Side-chain replacements in a nanobody against a MoaD/ThiS family protein

The surface this nanobody covers runs from a short strand, through a proline-containing loop, onto a helix rich in charged side chains. It belongs to a MoaD/ThiS family protein from Desulfarculaceae, and the sequence used may be a single domain of that protein.

Target sequence: MRVELSQAFEKAAGVPCLDISLPGPVSLRELLELLARERAFFAKYLSYQDDALLGAHLSVFCAGRLLKLDDAVDDGDTVKLFLPVTGG

Starting nanobody: QVQLQESGGGLVQPGGSLRLSCAASGSISSIYYMGWYRQPPGKQREWVATIFGRFPNRYADSVKGRFAISRDNAKNTVYLQMNDLKPEDTAVYYCNAGEFSSRSWGQGTQVTVSS

In silico complex, binder last:
Amino acid sequence: MRVELSQAFEKAAGVPCLDISLPGPVSLRELLELLARERAFFAKYLSYQDDALLGAHLSVFCAGRLLKLDDAVDDGDTVKLFLPVTGG
Amino acid sequence: QVQLQESGGGLVQPGGSLRLSCAASGSISSIYYMGWYRQPPGKQREWVATIFGRFPNRYADSVKGRFAISRDNAKNTVYLQMNDLKPEDTAVYYCNAGEFSSRSWGQGTQVTVSS
Repeated sequence: MRVELSQAFEKAAGVPCLDISLPGPVSLRELLELLARERAFFAKYLSYQDDALLGAHLSVFCAGRLLKLDDAVDDGDTVKLFLPVTGG
Repeated sequence: QVQLQESGGGLVQPGGSLRLSCAASGSISSIYYMGWYRQPPGKQREWVATIFGRFPNRYADSVKGRFAISRDNAKNTVYLQMNDLKPEDTAVYYCNAGEFSSRSWGQGTQVTVSS
């Protein structure tokens, strides 16, 4: 699968995208662990164990849909990572 | 580079059991996950089971309750315990290991379930 990083993540992670081999369908929670093994920068997102906590810090889209932690992604998918829009 | 070697295949009667082993060697620190696939005669390779980090082991629906995947980290070996075997379980079983953007495969071990 391909993980595309927004400009904010690109600078911090040092790359514009990552290619990852998946073992079959995995949840977003499992994908975040793989990302953290690839790049230590992602390890901080592993502490957000529910969708509300994660969504305050990271938005993950697949095919235009915002993913929740238990949503599945597969080896053929492309996901896009953004910082959530900040506002009051 | 990761090298994988399967063993434990053979001929067994329906209802029987086998335990497959997959020993990993080489650059094993780069492995994200290990698992088993199988290729039945005349069919495409299909996923069977995966050990993936701290998450619960995962199984294809066709083998749930009959197969159990496990590992021995001291030996860098993954096992597939296959119980209540059926003729449709006949296949070449392949171990795999996932690295960053690639997969490594073993050579395969034949399992034949026949009365």

Every structure and binding outcome here is computed, and nothing is measured. Residues are numbered sequentially along each chain, without an antibody numbering scheme. On the target, D19 and I20 lie in the strand, S21 to S27 in the loop, and R29, E30, E33, L34, R37 and E38 in the helix. Replacements are always in the binder, and each mutant is built on and compared with the template, the best design so far.

The R58→K + F100→G mutant is predicted to be a stronger binder than the starting nanobody. The start has no reliably placed complex, so there are no earlier contacts to compare. In the mutant, K58 in CDR2 lies against target E30 and forms a salt bridge with it, while G100 in CDR3 makes a backbone-to-backbone hydrogen bond with target S21. Glycine may let CDR3 approach the target's main chain, though the two effects cannot be separated here. This mutant becomes the template.

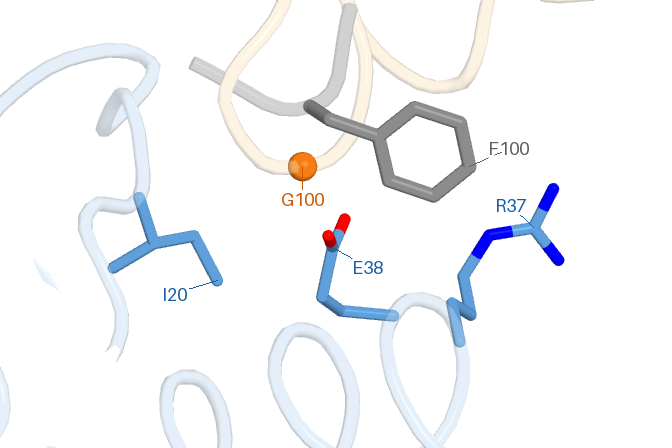
F100→G near target I20, R37 and E38, with the old side chain gray, the new one orange and target residues blue. The close-ups each come from a single predicted structure, whose polar contacts are dashed; some don't hold up in repeat predictions, and the text doesn't count them.

With Y33→W in CDR1, the nanobody is predicted to bind more tightly. The tyrosine hydrogen-bonds to the backbone of target S21 and rests on P23. Tryptophan keeps that bond and spreads over target S21, L22 and P23. Its larger ring probably covers the loop better, outweighing lost packing between binder Y32 and target E33. W33 is carried forward.

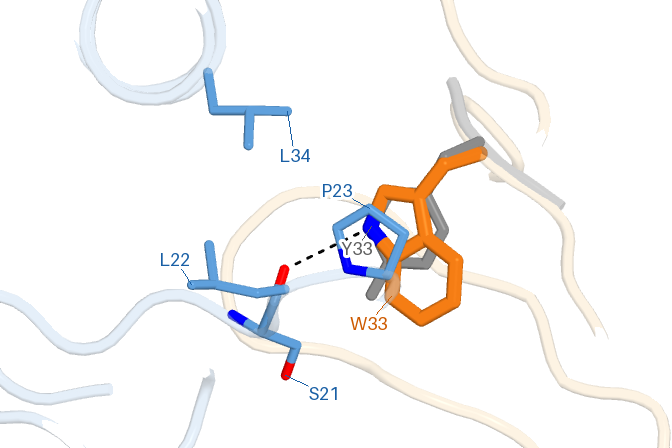
Y33→W beside target S21, L22, P23 and L34.

Introduced into the template, W33→Y + K58→R gives a predicted affinity that is severely compromised. Y33 still touches target L22 and P23 but loses hold of S21. R58 keeps the salt bridge to target E30, trading its packing there for contact with V26 and a hydrogen bond to the P25 backbone. These gains, and the return of binder Y32 to target E33, apparently do not compensate. The template stays.

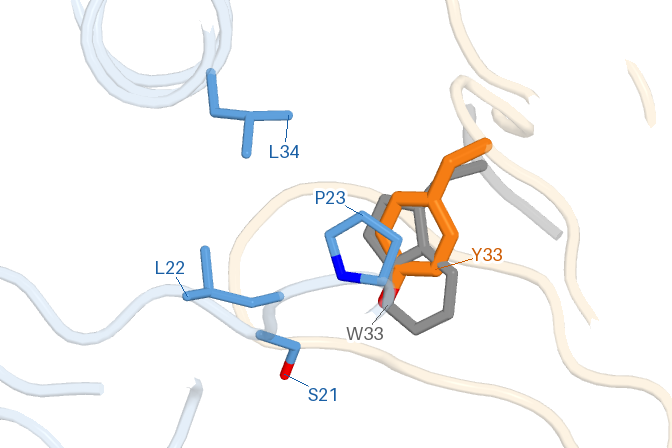
W33→Y beside target S21, L22, P23 and L34.

Judged against the template, W33→F confers diminished binding in the model. Phenylalanine covers target S21, L22 and P23 as tryptophan does, but has no donor for the S21 backbone. This suggests that the site rewards a hydrogen bond as well as an aromatic face. W33 stays.

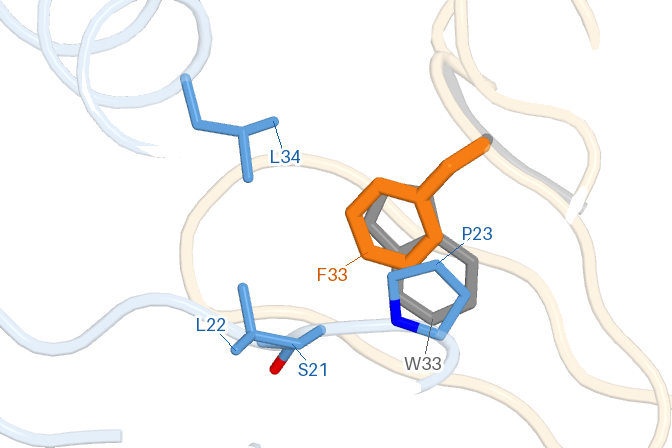
W33→F with target S21, L22, P23 and L34.

Mutant F52→Y + S101→L is modelled as a compromised binder. In CDR2, Y52 keeps the phenylalanine's contacts with target E30 and L34 but loses P23 and V26. In CDR3, L101 still bonds through its backbone to target S21 and adds packing against I20 and E38. However, binder W33 and G100 both lose their hydrogen bonds to S21, so the added bulk may unsettle the fit along the loop. Neither replacement is kept.

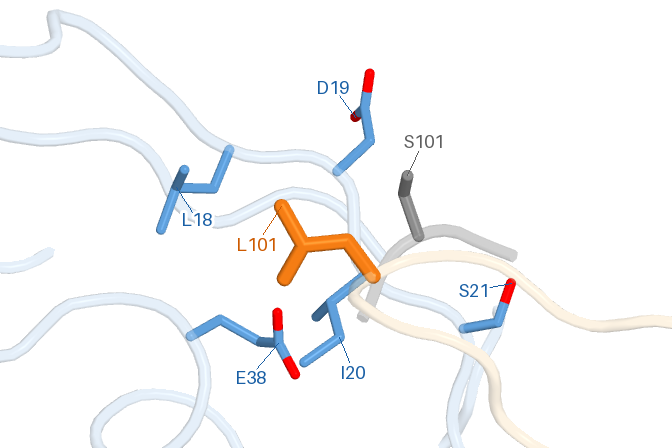
S101→L among target L18, D19, I20, S21 and E38.

With F52→L + E99→R, the modelled complex seems more tightly bound. L52 retains target E30 and L34 while giving up P23 and V26. In CDR3, E99 had a salt bridge to target R37, whereas R99 only grazes E38. Binder Y32 gains a hydrogen bond to target R37, and binder Y37 now meets target P23 and bonds to its backbone. Binder T50 loses its own bond to that backbone, and binder R54 its salt bridge to target E33. This mixed exchange does not clearly explain the result. Both replacements enter the template.

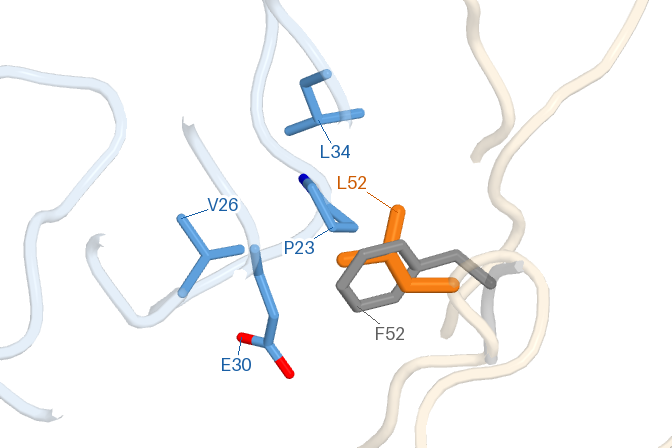
F52→L with target P23, V26, E30 and L34.

The T50→F + R54→T mutant, altered twice in CDR2, is computed to be a stronger binder than the template. Threonine 50 touches only target P23, whereas phenylalanine extends along P23, G24, P25 and V26. Prolines and glycine offer a surface well suited to a flat ring. Position 54 has no stable contact before or after, so F50 is the likelier contributor, though it is not tested alone. Binder L52 shifts from target E30 to P23, and binder Y37 loses its bond to the P23 backbone. Both replacements are carried forward.

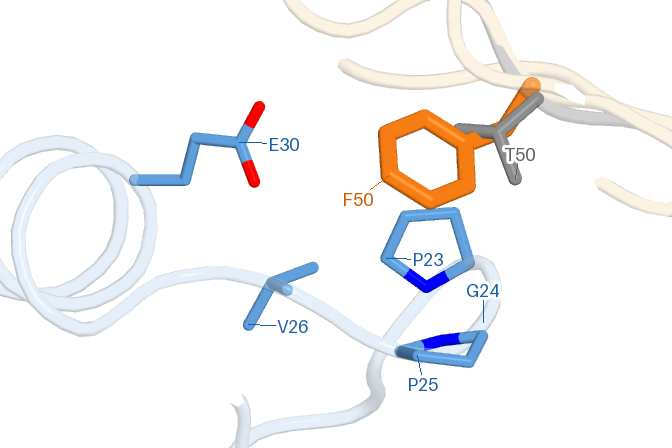
T50→F along target P23, G24, P25 and V26.

With F50→T + F55→G, the nanobody is predicted to bind more loosely. T50 hydrogen-bonds to the backbone of target P23 but leaves G24 to V26 uncovered. F55, also in CDR2, lies across target R29, E30 and E33, and glycine makes no lasting contact there. Losing ring coverage on the loop, the helix or both probably accounts for the result. The template stays.

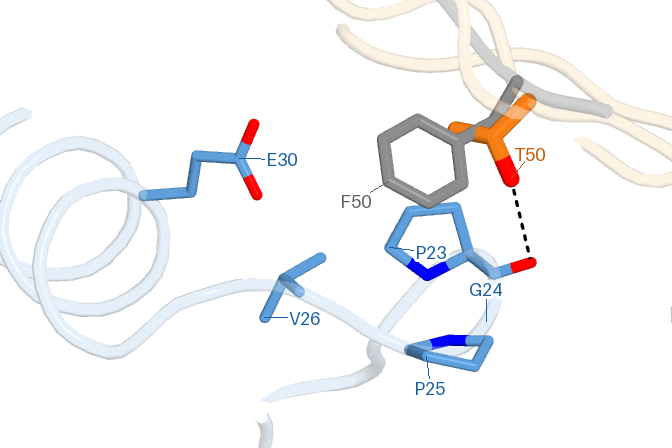
F50→T along target P23, G24, P25 and V26.

Introduced together, F55→V + N96→Y give a lower predicted affinity. Of the three helix residues under F55, valine reaches only target E33. Y96 in CDR3 settles against target P23, which asparagine hardly reaches, but binder F50 loses target P25, and binder L52 moves from P23 and L34 to E30. The smaller residue at 55 or crowding near P23 could be responsible. Neither is kept.

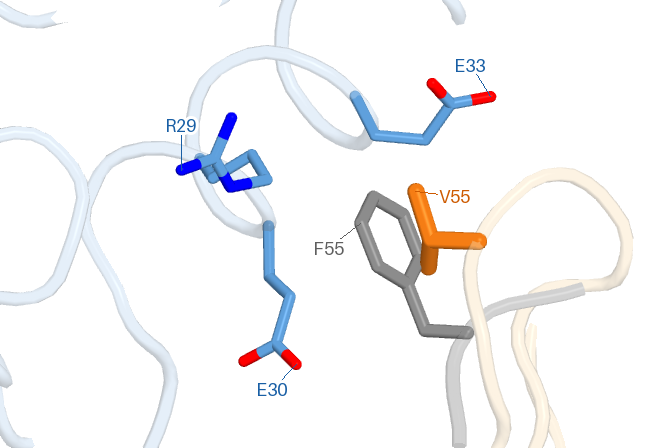
F55→V facing target R29, E30 and E33.

Against the template, W33→P confers greatly diminished predicted binding. Proline touches target P23 and L34 but gives up S21 and L22, and it cannot donate a hydrogen bond. Binder S101 also swaps its backbone bond from target S21 to D19, suggesting that tryptophan helps position the neighboring CDR3. W33 stays.

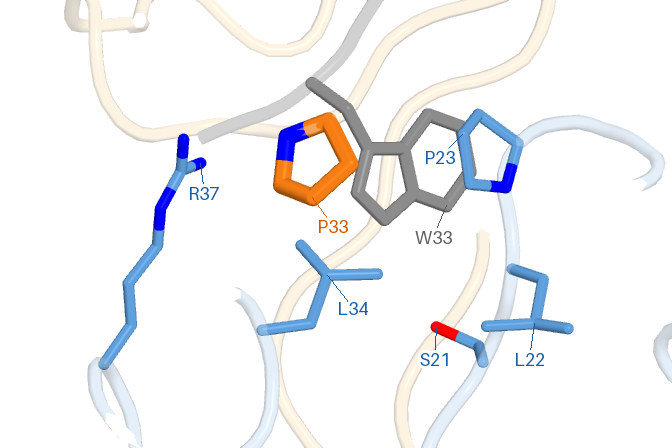
W33→P with target S21, L22, P23, L34 and R37.

Mutant F50→T + K58→I behaves in the model as a severely compromised binder. Position 50 again retreats to target P23, and I58 merely brushes P25, V26 and E30, with no charge to replace the lysine's salt bridge. New hydrogen bonds from binder T50 and Y37 to the P23 backbone appear to be a poor exchange for ring packing and a charge pair. The template is unchanged.

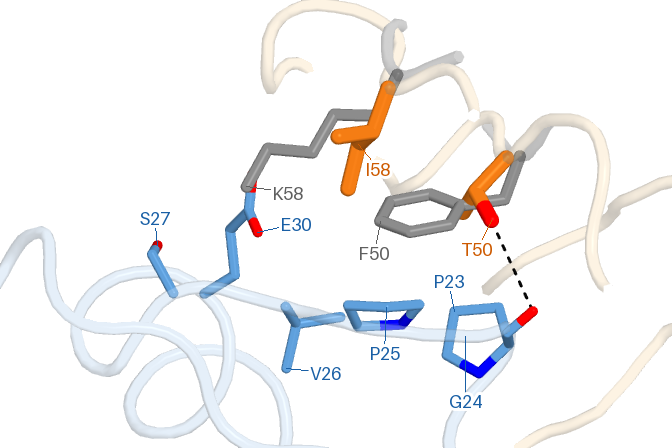
F50→T + K58→I beside target P23 through S27 and E30.

With F50→I + F55→D, the computed complex seems far more loosely bound. I50 covers target P23 and G24 but falls short of P25 and V26. D55 puts a negative charge next to target E30 and E33, where phenylalanine had packed. Repulsion probably adds to the lost coverage, which includes the contact of binder W47 with target G24. Both are dropped.

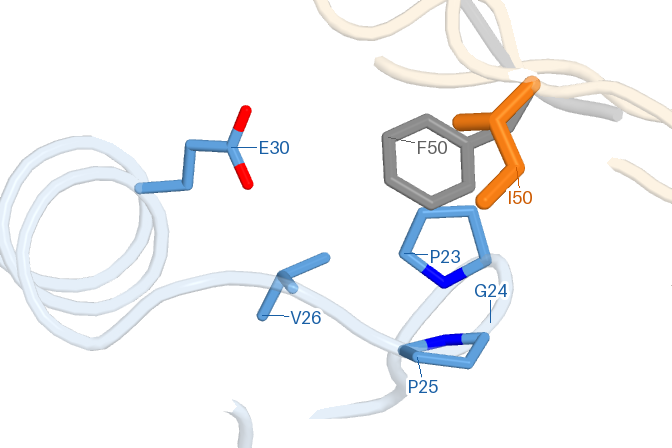
F50→I along target P23, G24, P25 and V26.

The K58→M + S102→G mutant is predicted to be a weaker binder than the template. Methionine has much of lysine's length but no charge, so the salt bridge to target E30 gives way to a glancing contact. Position 102 in CDR3 only skims target S21 in either form. The missing charge is the more plausible cause, although glycine could also loosen CDR3. The template stays.

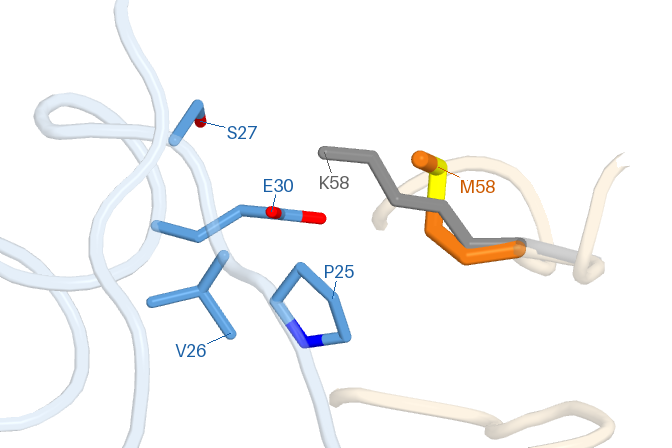
K58→M near target P25, V26, S27 and E30.

With F50→T + T54→K, the nanobody is expected to hold the target more loosely. K54, like threonine and arginine before it, finds no consistent partner, while T50 keeps only target P23 of the stretch that phenylalanine covers. With position 54 apparently idle, this supports the inference that the ring at 50 matters. Neither replacement is kept.

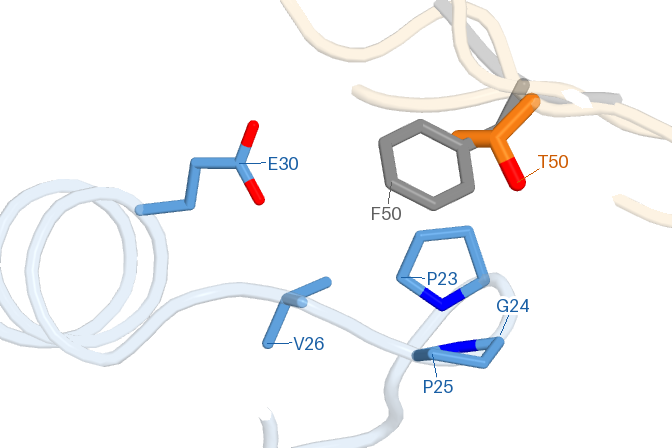
F50→T with target P23, G24, P25, V26 and E30.

Introduced into CDR3, N96→I + S101→A gives a predicted affinity that is roughly conserved. Position 96 loses only a marginal touch on target P23. A101, like serine, sits against target D19 and bonds to S21 through its backbone, so the hydroxyl seems dispensable. Binder R103 loses its packing on S21 without evident cost. The template is retained.

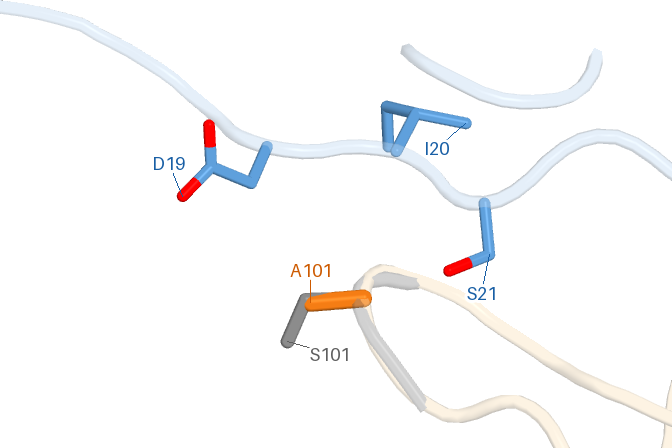
S101→A beside target D19, I20 and S21.

Judged against the present template, W33→Y + K58→R confers diminished predicted binding. This time Y33 covers target S21, L22 and P23 and hydrogen-bonds to S21, but binder S101 and R103 lose contacts with that serine. R58 keeps the salt bridge to target E30 without lysine's packing. Preserving the type of side chain apparently does not preserve the surrounding fit. W33 and K58 stay.

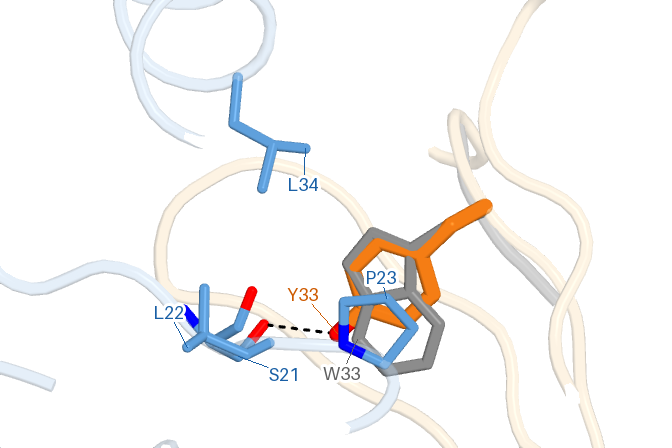
W33→Y with target S21, L22, P23 and L34.

Mutant W33→V is modelled as a much poorer binder. Valine touches only target P23, losing the packing on S21 and L22 and the hydrogen bond. Binder S101 also loses its bond to S21, and binder R99 loses the salt bridge it makes with target E38 in this template. As with proline, a small residue here seems to disturb CDR3 too. W33 stays.

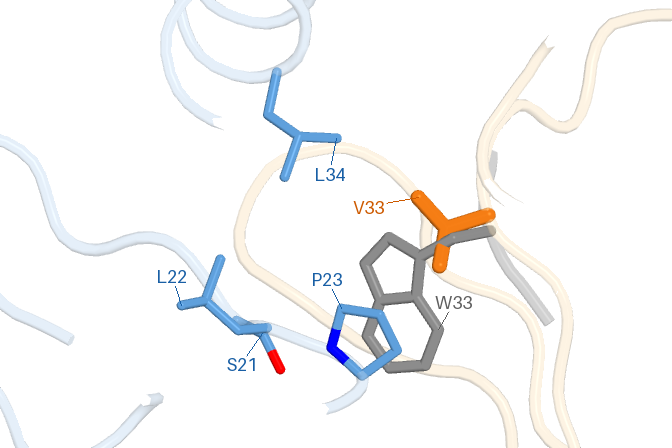
W33→V with target S21, L22, P23 and L34.

With Y32→E + F55→N, the predicted complex seems more loosely bound. Binder Y32 in CDR1 lies over target E33, L34 and R37 and hydrogen-bonds to E33. Glutamate gains a salt bridge to R37 but abandons E33. N55 bonds to target E33 and touches E30, without the ring's broader packing from R29 to E33. The new polar pairs apparently fail to replace aromatic coverage of the helix, and neither replacement is kept.

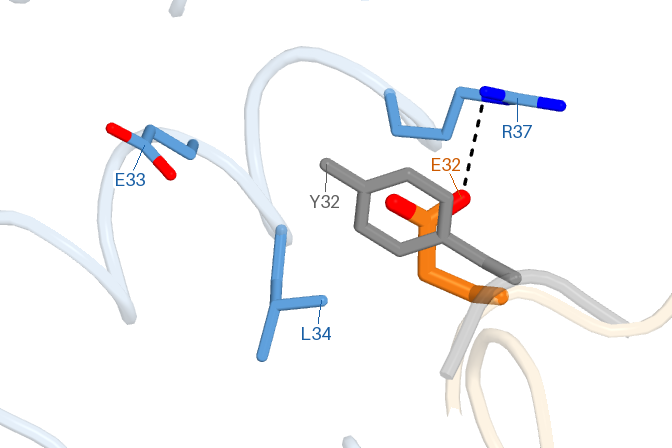
Y32→E facing target E33, L34 and R37.

The W33→Y + L52→F mutant is computed to be a far weaker binder than the template. Y33 keeps the loop packing and bonds to target S21, though no longer to its backbone. F52 adds target V26 and E30 to the leucine's P23 and L34. Binder F55 loses target R29, and the CDR3 backbone bonds to S21 rearrange. These contacts do not explain so large a drop. The template stays.

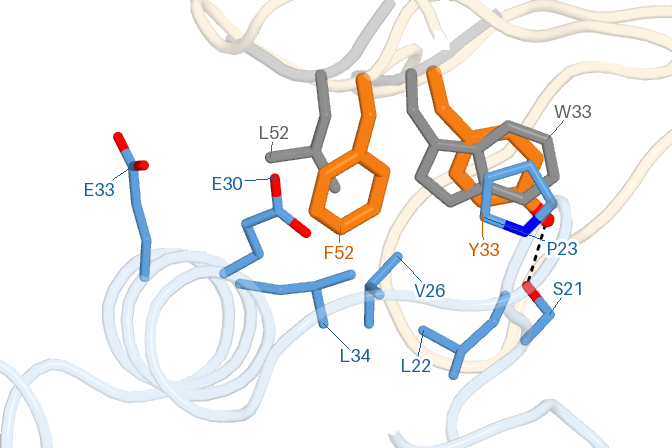
W33→Y + L52→F among target S21, L22, P23, V26, E30, E33 and L34.

The best design overall carries Y33→W + T50→F + F52→L + R54→T + R58→K + E99→R + F100→G. It is predicted to bind far better than the start, and its interface is modelled with confidence.

Final nanobody: QVQLQESGGGLVQPGGSLRLSCAASGSISSIYWMGWYRQPPGKQREWVAFILGTFPNKYADSVKGRFAISRDNAKNTVYLQMNDLKPEDTAVYYCNAGRGSSRSWGQGTQVTVSS

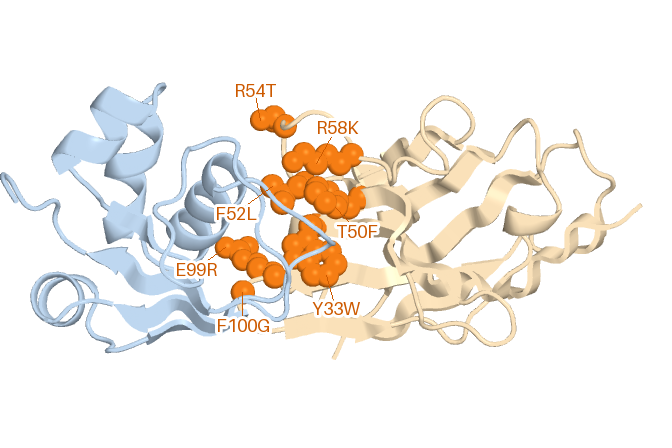
The whole final complex, with the target pale blue, the binder pale orange and the side chains that differ from the start as orange spheres.

On the target's loop, the predictions favor broad aromatic side chains. The clearest preference is tryptophan at binder position 33, covering target S21 to P23 and bonding to the S21 backbone. Phenylalanine at 50 continues the coverage to target V26, alongside framework W47, which bonds to the P23 backbone. On the helix, they favor rings at binder 32 and 55, with leucine at 52 against target L34 and lysine at 58 paired with target E30. The evidence for 32, 50, 52, 55 and 58 comes from paired replacements.

In CDR3, the favored design uses small residues, glycine at 100 and serine or alanine at 101, whose backbones bond to target S21. Binder R99 and R103 meet the acidic target residues E38 and D75. The predictions argue against shrinking the rings at 33, 50 and 55, removing the positive charge at 58, or placing an acid at 55 beside the helix glutamates. They also give no support to extra bulk that gains a local contact while displacing its neighbors.